The binder covers a patch on the bacterial protein PyrR where a helix, a short strand and the neighbouring loops meet. Hydrophobic side chains form the middle of this surface, and charged ones, mostly arginines, line its rim.

The target sequence is: MEQLLKAADFPAAIKDLALKIAEKETDFSNVAFVGIHTRGIPLANRLYDLFHKEDKKVLRGMLDINLYRDDLSESADKPILKETKIDFNLNDKIVYLVDDVLYTGRTIRAAMDAIFDLGRPRAVHLVVMAKRLGRELPIDTDLVALDVKTKPTDNVKVKFTETDDMDDITVLEAGEY

The starting binder, 78 residues long, is: SRLDEIYDLLEFLLMRPSKKAKKIIKEKVKEYGDNISKEEAVKLTVEIYKKYKENGIYLFGGMEPDEEFVESLKRYFR

The predicted pose of the binder on its target:
């Protein structure tokens, strides 16, 4: 186990993400942060709070993608469904999809399928705390706090106080988890 | 099947193309049959994407079919 980003560094890293987004946008009333359940919600909320603290009134949503995943086992119990909460019209919005880690891109593809069932945004961007090697789709982003070089068998774990009682980014080797 | 994988990927990359475009893409993909190789699947996906991409909604700031685009597809097709 190797710690890549400690709790004291999270506020600055997330503020840097928010600043990059603010530089791209001029009409914040059409910007939405949509957190992918469950792991993307803490970052989406923190970004939302930073923008609102600066009186930039962005929108916020939560997205459940379990019904759109292509890796569900037929032998598994029925998954626990989280609630999608998008209380605004997605049409013509600039959506920032938020997750904890970008790996293969398949989670993001499932999120896009879910989004396009609800409306037709003008643009979709991706924001993550970490990204790692192993992309299986032409999906990438420069809105990332930490770009991690990993072995194929390693795991990158992002923790948020809201869900894990601490902020942390670590690499776990196959034998450690 | 691999043909279904190509079709589903193109629906994603083209941001849910029109019914006319979907029909043309399905017919083009079917020309190759179920024995399409990984290399052929990558080339076909890039070819169709280039032909049918348009201005409008761009995923992630607009994906260009560059070397990284191609390399990710090579990993997608087993």
């Amino acid at each position: 186990m190797e710690q890549l980003l400690k709790a004291a560094d999270f506020p600055a890293a997330i503020k840097d993400l928010a600043l990059k987004i603010a530089e791209k946008e001029t009409d914040f009333s059409n910007v939405a942060f949509v957190g992918i359940h469950t792991r993307g919600i803490p970052l989406a909320n923190r970004l939302y709070d930073l923008f609102h603290k600066e009186d930039k009134k962005v929108l916020r949503g939560m997205l459940d993608i379990n019904l759109y995943r292509d890796d569900l086992s037929e032998s598994a119990d029925k998954p626990i469904l989280k609630e999608t909460k998008i209380d605004f019209n997605l049409n013509d919005k600039i959506v920032y999809l938020v997750d904890d880690v970008l790996y293969t891109g398949r989670t993001i593809r499932a999120a896009m399928d879910a989004i396009f069932d609800l409306g037709r945004p003008r643009a979709v961007h991706l924001v993550v705390m970490a990204k790692r090697l192993g992309r299986e789709l032409p999906i990438d982003t420069d809105l990332v706090a930490l770009d991690v070089k990993t072995k194929p068998t390693d795991n990158v774990k992002v923790k948020f106080t809201e869900t894990d009682d601490m902020d942390d980014i670590t690499v776990l080797e196959a034998g450690e988890y | 099947s691999r043909l279904d994988e190509i079709y589903d990927l193109l629906e994603f990359l083209l941001m849910r193309p029109s019914k006319k475009a979907k029909k043309i893409i399905k017919e083009k993909v079917k020309e190759y049959g179920d024995n399409i190789s990984k290399e052929e699947a990558v080339k076909l996906t890039v070819e169709i994407y280039k032909k049918y991409k348009e201005n409008g909604i761009y995923l992630f700031g607009g994906m260009e079919p560059d070397e990284e685009f191609v390399e990710s597809l090579k990993r997608y097709f087993r």

All the structures and binding outcomes here come from computer prediction, and none has been measured.

The first design makes the change I57->Q in a binder loop, where the isoleucine rests against the target's F116 and R120. Predicted affinity stays about the same. Glutamine finds no steady partner, and the salt bridge from binder R16 to target D117 disappears, which suggests that neither contact is essential. The starting binder remains the best design so far.

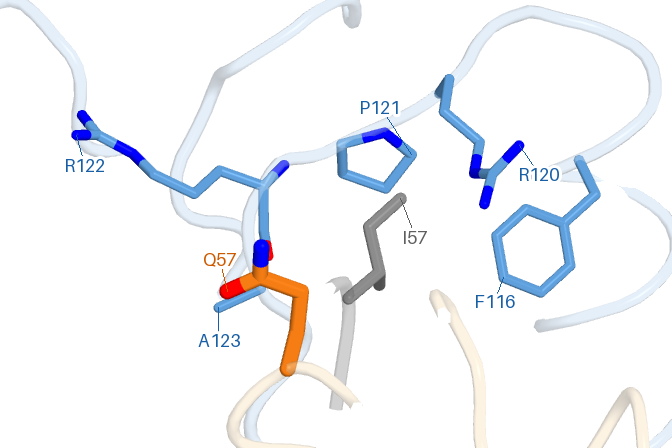
I57->Q near target F116 and R120, with the old side chain in gray, the new one in orange and target residues in blue. These views use one predicted model apiece and draw its polar contacts as dashes; a bond that most other predictions lack is treated as absent in the text.

Y76->I alters the binder's fourth helix, where the tyrosine lies against target R106, E136 and L137 and hydrogen-bonds to R109. This design is predicted to bind worse and is set aside. Its placement on the target is uncertain, but a short, branched side chain plausibly lacks the ring's reach and flat surface.

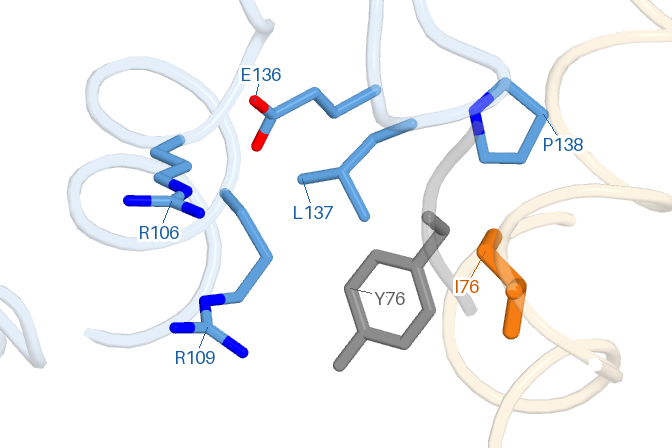
Y76->I with target R106, R109, E136 and L137.

The next design combines Y58->M, L59->F and Y76->F. Binder Y58 only grazes the target's R122 to V124, L59 contacts M112 and V124, and Y76 sits as just described. The prediction is about level, so the changes are not kept. M58 has no steady contact, F59 takes over leucine's partners, and F76 retains only L137. The hydrogen bond from position 76 to R109 thus seems dispensable, although the other changes could mask a cost.

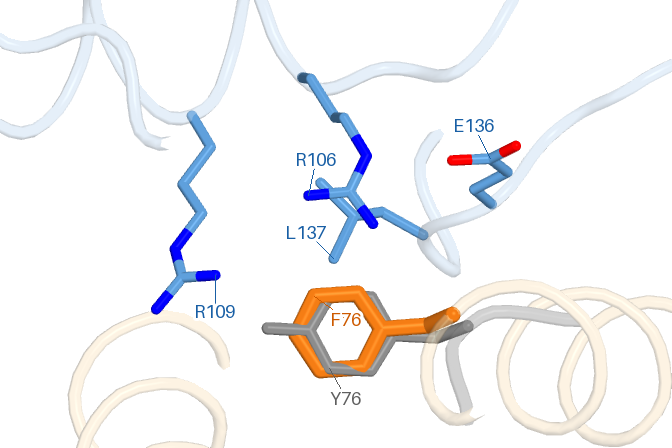
Y76->F with target R106, R109, E136 and L137.

I57->V shortens the binder side chain that meets target F116 and R120. The design comes out neither ahead nor behind in the prediction and is not adopted. Valine merely brushes target R122, again suggesting that isoleucine's packing contributes little.

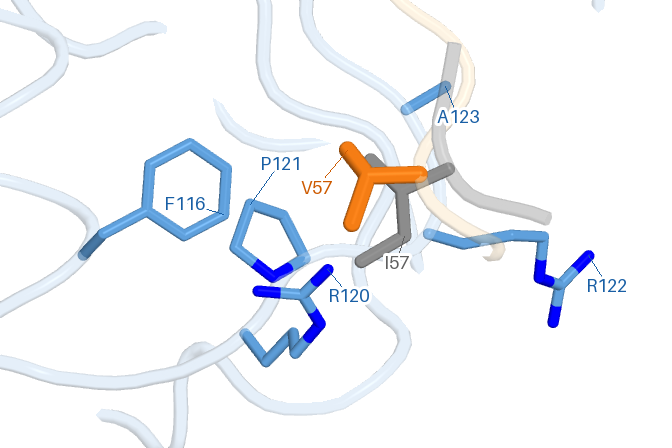
I57->V near target F116, R120 and R122.

F60->I replaces a binder loop residue nestled among target I108, V124, H125, L126 and I139, with a backbone hydrogen bond to V124. Predicted binding hardly moves, and F60 stays. Isoleucine holds on to L126 and I139, while binder M63 gains contact with I139. This hydrophobic hollow apparently accepts a nonpolar side chain without a ring.

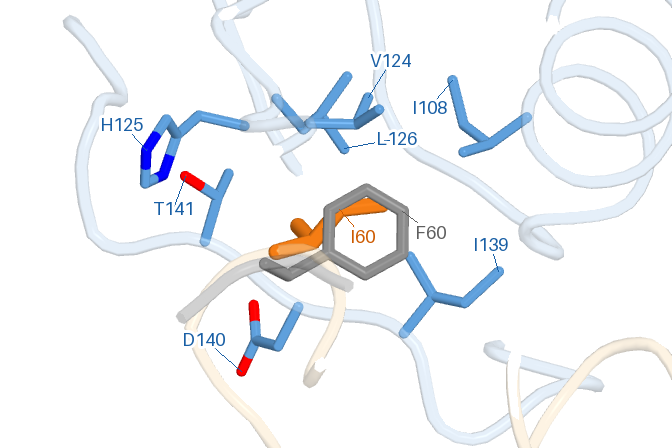
F60->I among target I108, V124, H125, L126 and I139.

In the binder's fourth helix, F69->V removes a ring that rests on target P138. Predicted affinity decreases, and the change is dropped. No reliable binding arrangement emerges. Aromatic rings stack well on proline, and valine is probably too small to substitute.

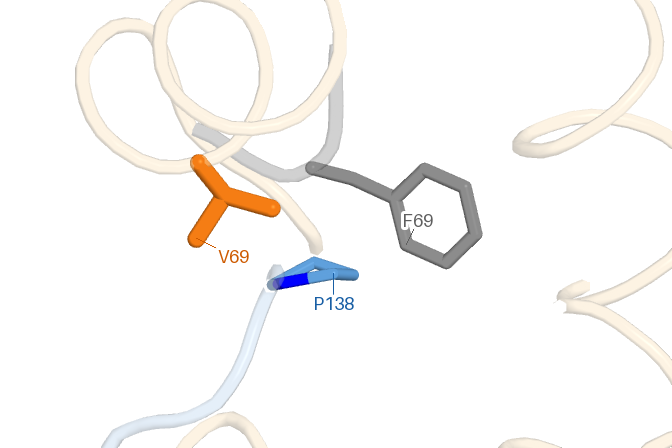
F69->V beside target P138.

L9->W enlarges a residue in the binder's first helix that only skims target R109 and L137. The design comes out behind in the prediction, so leucine stays. The complex cannot be modelled with confidence, but tryptophan may be too bulky for this space.

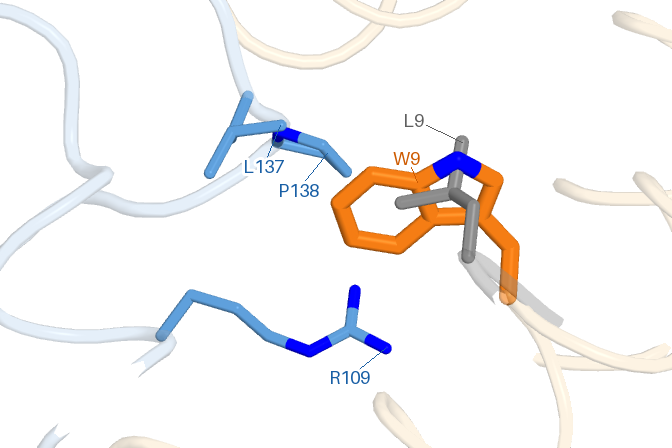
L9->W near target R109, L137 and P138.

M15->E, I57->Y and S72->H arrive together. Binder M15 touches target F116 and makes a backbone hydrogen bond to R120, I57 contacts both, and S72 lies against L137. The combination is predicted to bind worse and is discarded, with its position on the target unresolved. A charge beside F116 or crowding at L137 could be responsible, but the effects cannot be separated.

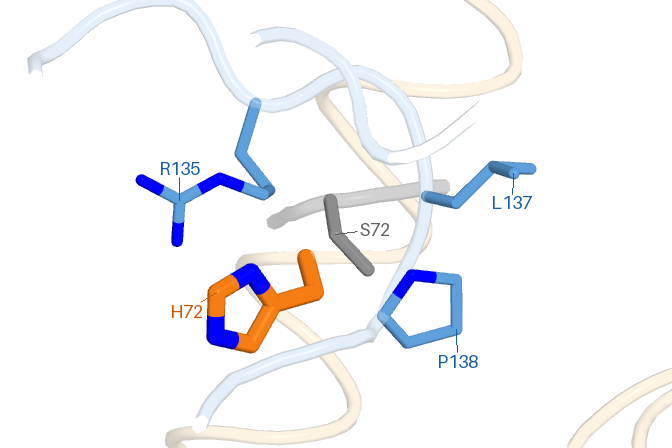
S72->H with target R135, L137 and P138.

Y58->K changes the binder loop residue that grazes target R122, A123 and V124. Predicted affinity increases, making this the best design so far. Lysine touches those residues just as lightly, so its own contacts do not explain the gain. Elsewhere, binder F60 reaches target M112 and binder R75 settles against E136, perhaps reflecting a small shift in fit.

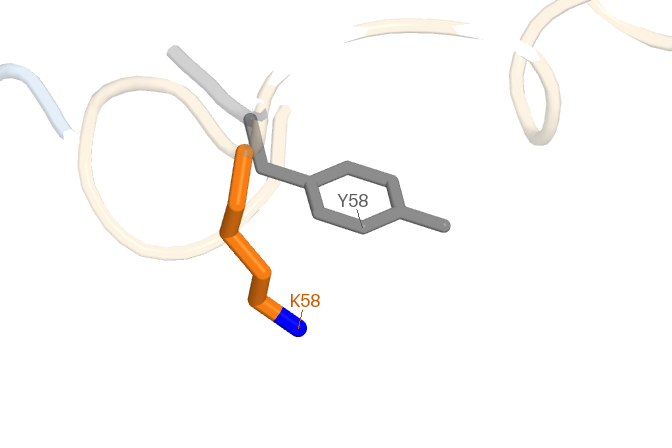
Y58->K, with no target residue close enough to be drawn.

With K58 in place, F69->K puts a charged side chain where the binder's ring covers target P138. This design falls far behind in the prediction and is not kept. It has no dependable pose. As with valine, losing the ring is a likely cause, and burying a charge may add to the cost.

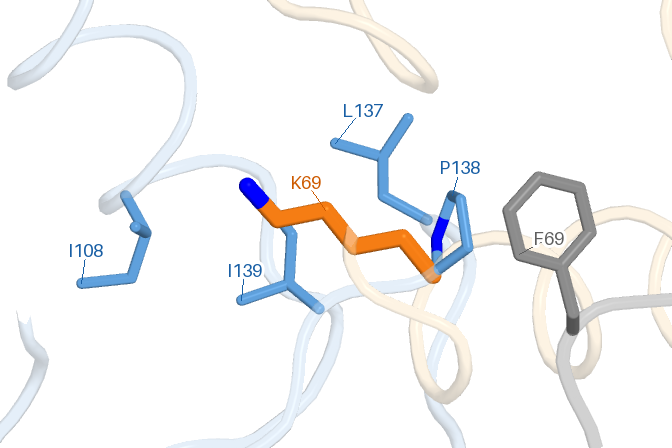
F69->K laid onto the earlier design's pose, with target I108, L137, P138 and I139.

The following design carries M15->W, R16->E and D66->N. Binder M15 now contacts target M112 and F116. R16 lies on F116, hydrogen-bonds to its backbone and forms a salt bridge with D117, while D66 has no steady partner. The design is predicted to bind better and becomes the best so far. W15 spreads across M112, F116, P121 and V124, whereas E16 and N66 make no lasting contact. Broader hydrophobic coverage is a reasonable explanation, though no change is tested alone.

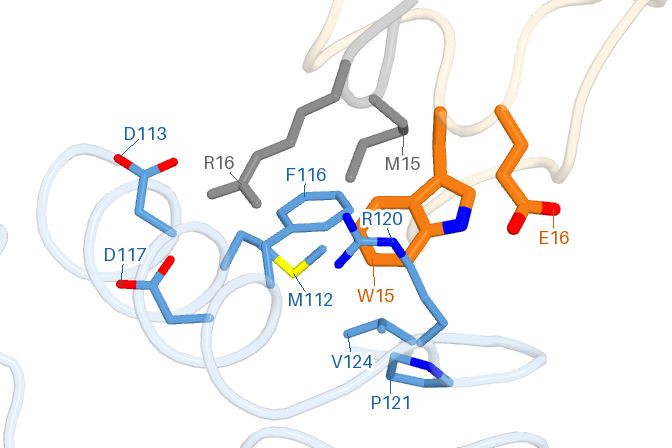
M15->W and R16->E with target M112, F116, D117, P121 and V124.

F69->Q, L73->E and Y76->M all alter the binder's fourth helix. F69 and L73 sit on target P138, and Y76 touches R106 and L137 and hydrogen-bonds to R109. Predicted affinity decreases sharply, and the set is rejected. The docking is uncertain and no single change can be blamed, but polar groups around P138 would probably weaken its hydrophobic packing.

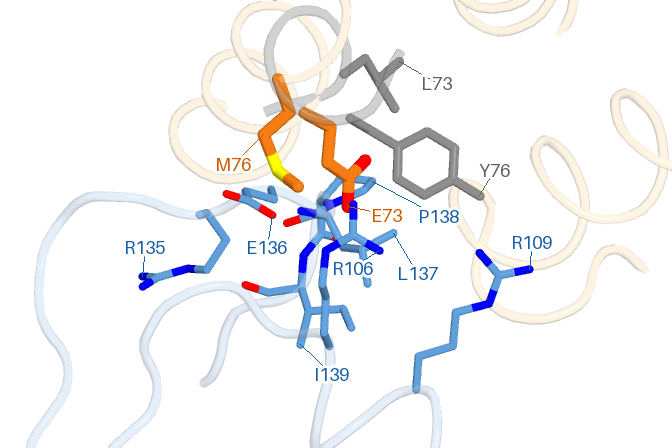
Y76->M and L73->E laid onto the earlier design's pose, with target R106, R109, L137 and P138.

V42->I adds one carbon to a residue in the binder's third helix that has no steady contact with the target. The design comes out far ahead in the prediction and is the new best so far. I42 makes no steady contact either, yet the interface shifts. Binder L9 now meets target P138, W15 reaches A123, and K58 hydrogen-bonds to the backbone of R122. Binder F60 gives up H125 and its backbone bond to V124. The effect is presumably indirect, perhaps through tighter packing within the binder.

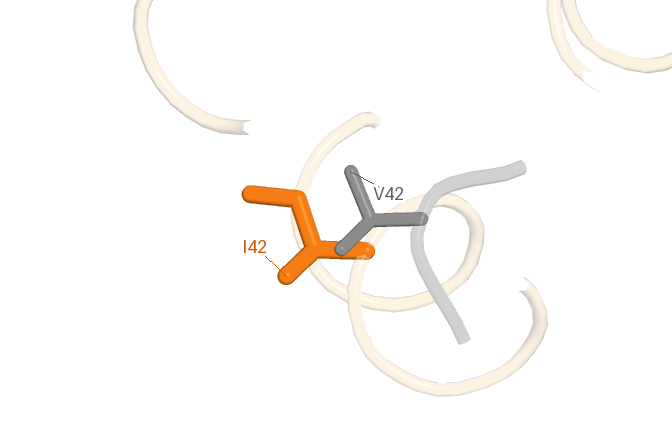
V42->I, with no target residue close enough to be drawn.

L9->V, M63->Y and Y76->V are then applied together. Binder L9 touches target P138, M63 spans P138, I139 and D140, and Y76 rests on L137. This design is predicted to bind far worse and is not carried forward. Its pose is unreliable. The valines may leave gaps, echoing isoleucine at 76, or the new tyrosine may crowd the target's loop.

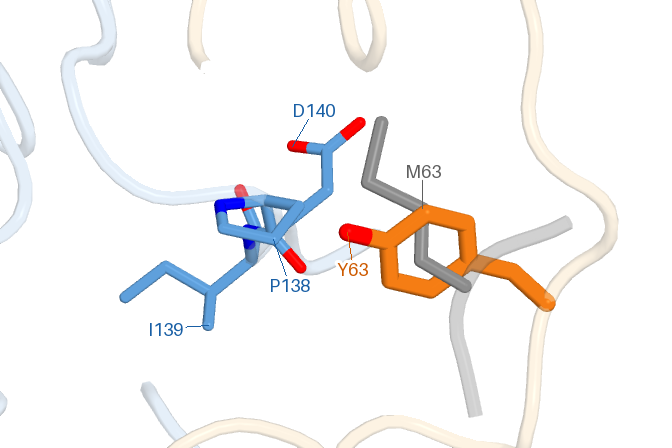
M63->Y laid onto the earlier design's pose, with target P138, I139 and D140.

Another design joins F12->N, K58->R and R75->L. Binder F12 lies against target R109, M112 and I139, and K58 bonds to the backbone of R122. R75 contacts G134 and E136 and hydrogen-bonds to the backbone of R135. Predicted affinity drops steeply, so these changes are left out. No trustworthy complex emerges. Asparagine would cover less hydrophobic surface, and leucine's side chain cannot donate a hydrogen bond, but each change's share is unknown.

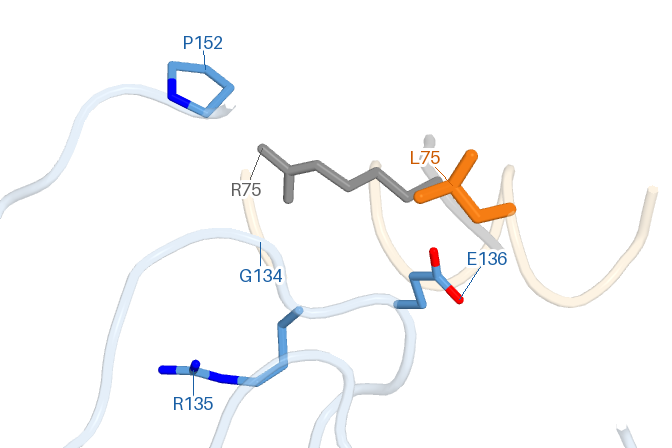
R75->L with target G134, R135 and E136.

The best design overall carries M15->W, R16->E, V42->I, Y58->K and D66->N. It is predicted to bind far better than the starting binder, with a confidently modelled interface.

Its sequence is: SRLDEIYDLLEFLLWEPSKKAKKIIKEKVKEYGDNISKEEAIKLTVEIYKKYKENGIKLFGGMEPNEEFVESLKRYFR

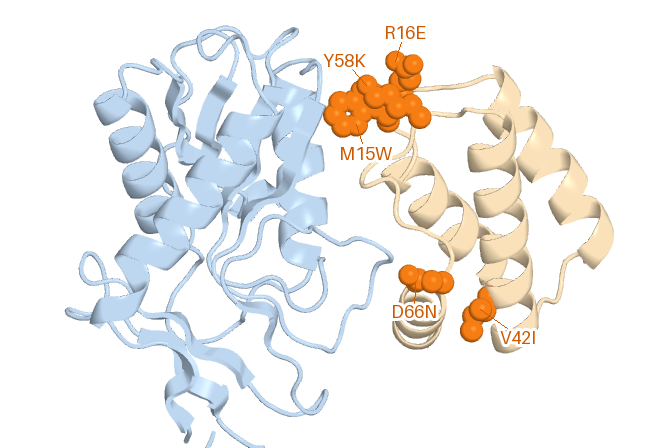
The final complex, with the target in pale blue, the binder in pale orange and the side chains that differ from the start as orange spheres.

For this target, the predictions favor hydrophobic cover over two neighbouring areas. The first is the loop from L137 to I139, where binder L9, L13, M63, F69 and L73 surround P138 and Y76 rests on L137. Aromatic rings are preferred at 69 and 76, and leucine suits position 9. The second runs across target M112, F116 and V124, met by binder F12, W15 and F60. Large nonpolar side chains fit here, although isoleucine also serves at 60.

At the rim, the favored design uses K58 and R75 to hydrogen-bond to the target's backbone, while position 57 accepts glutamine or valine and the salt bridge to D117 appears expendable. Away from the interface, isoleucine is strongly favored over valine at binder position 42. The predictions argue against small or charged residues at 69, short branched ones at 76 and tryptophan at 9, and, less certainly, against polar replacements at 12, 15 and 73.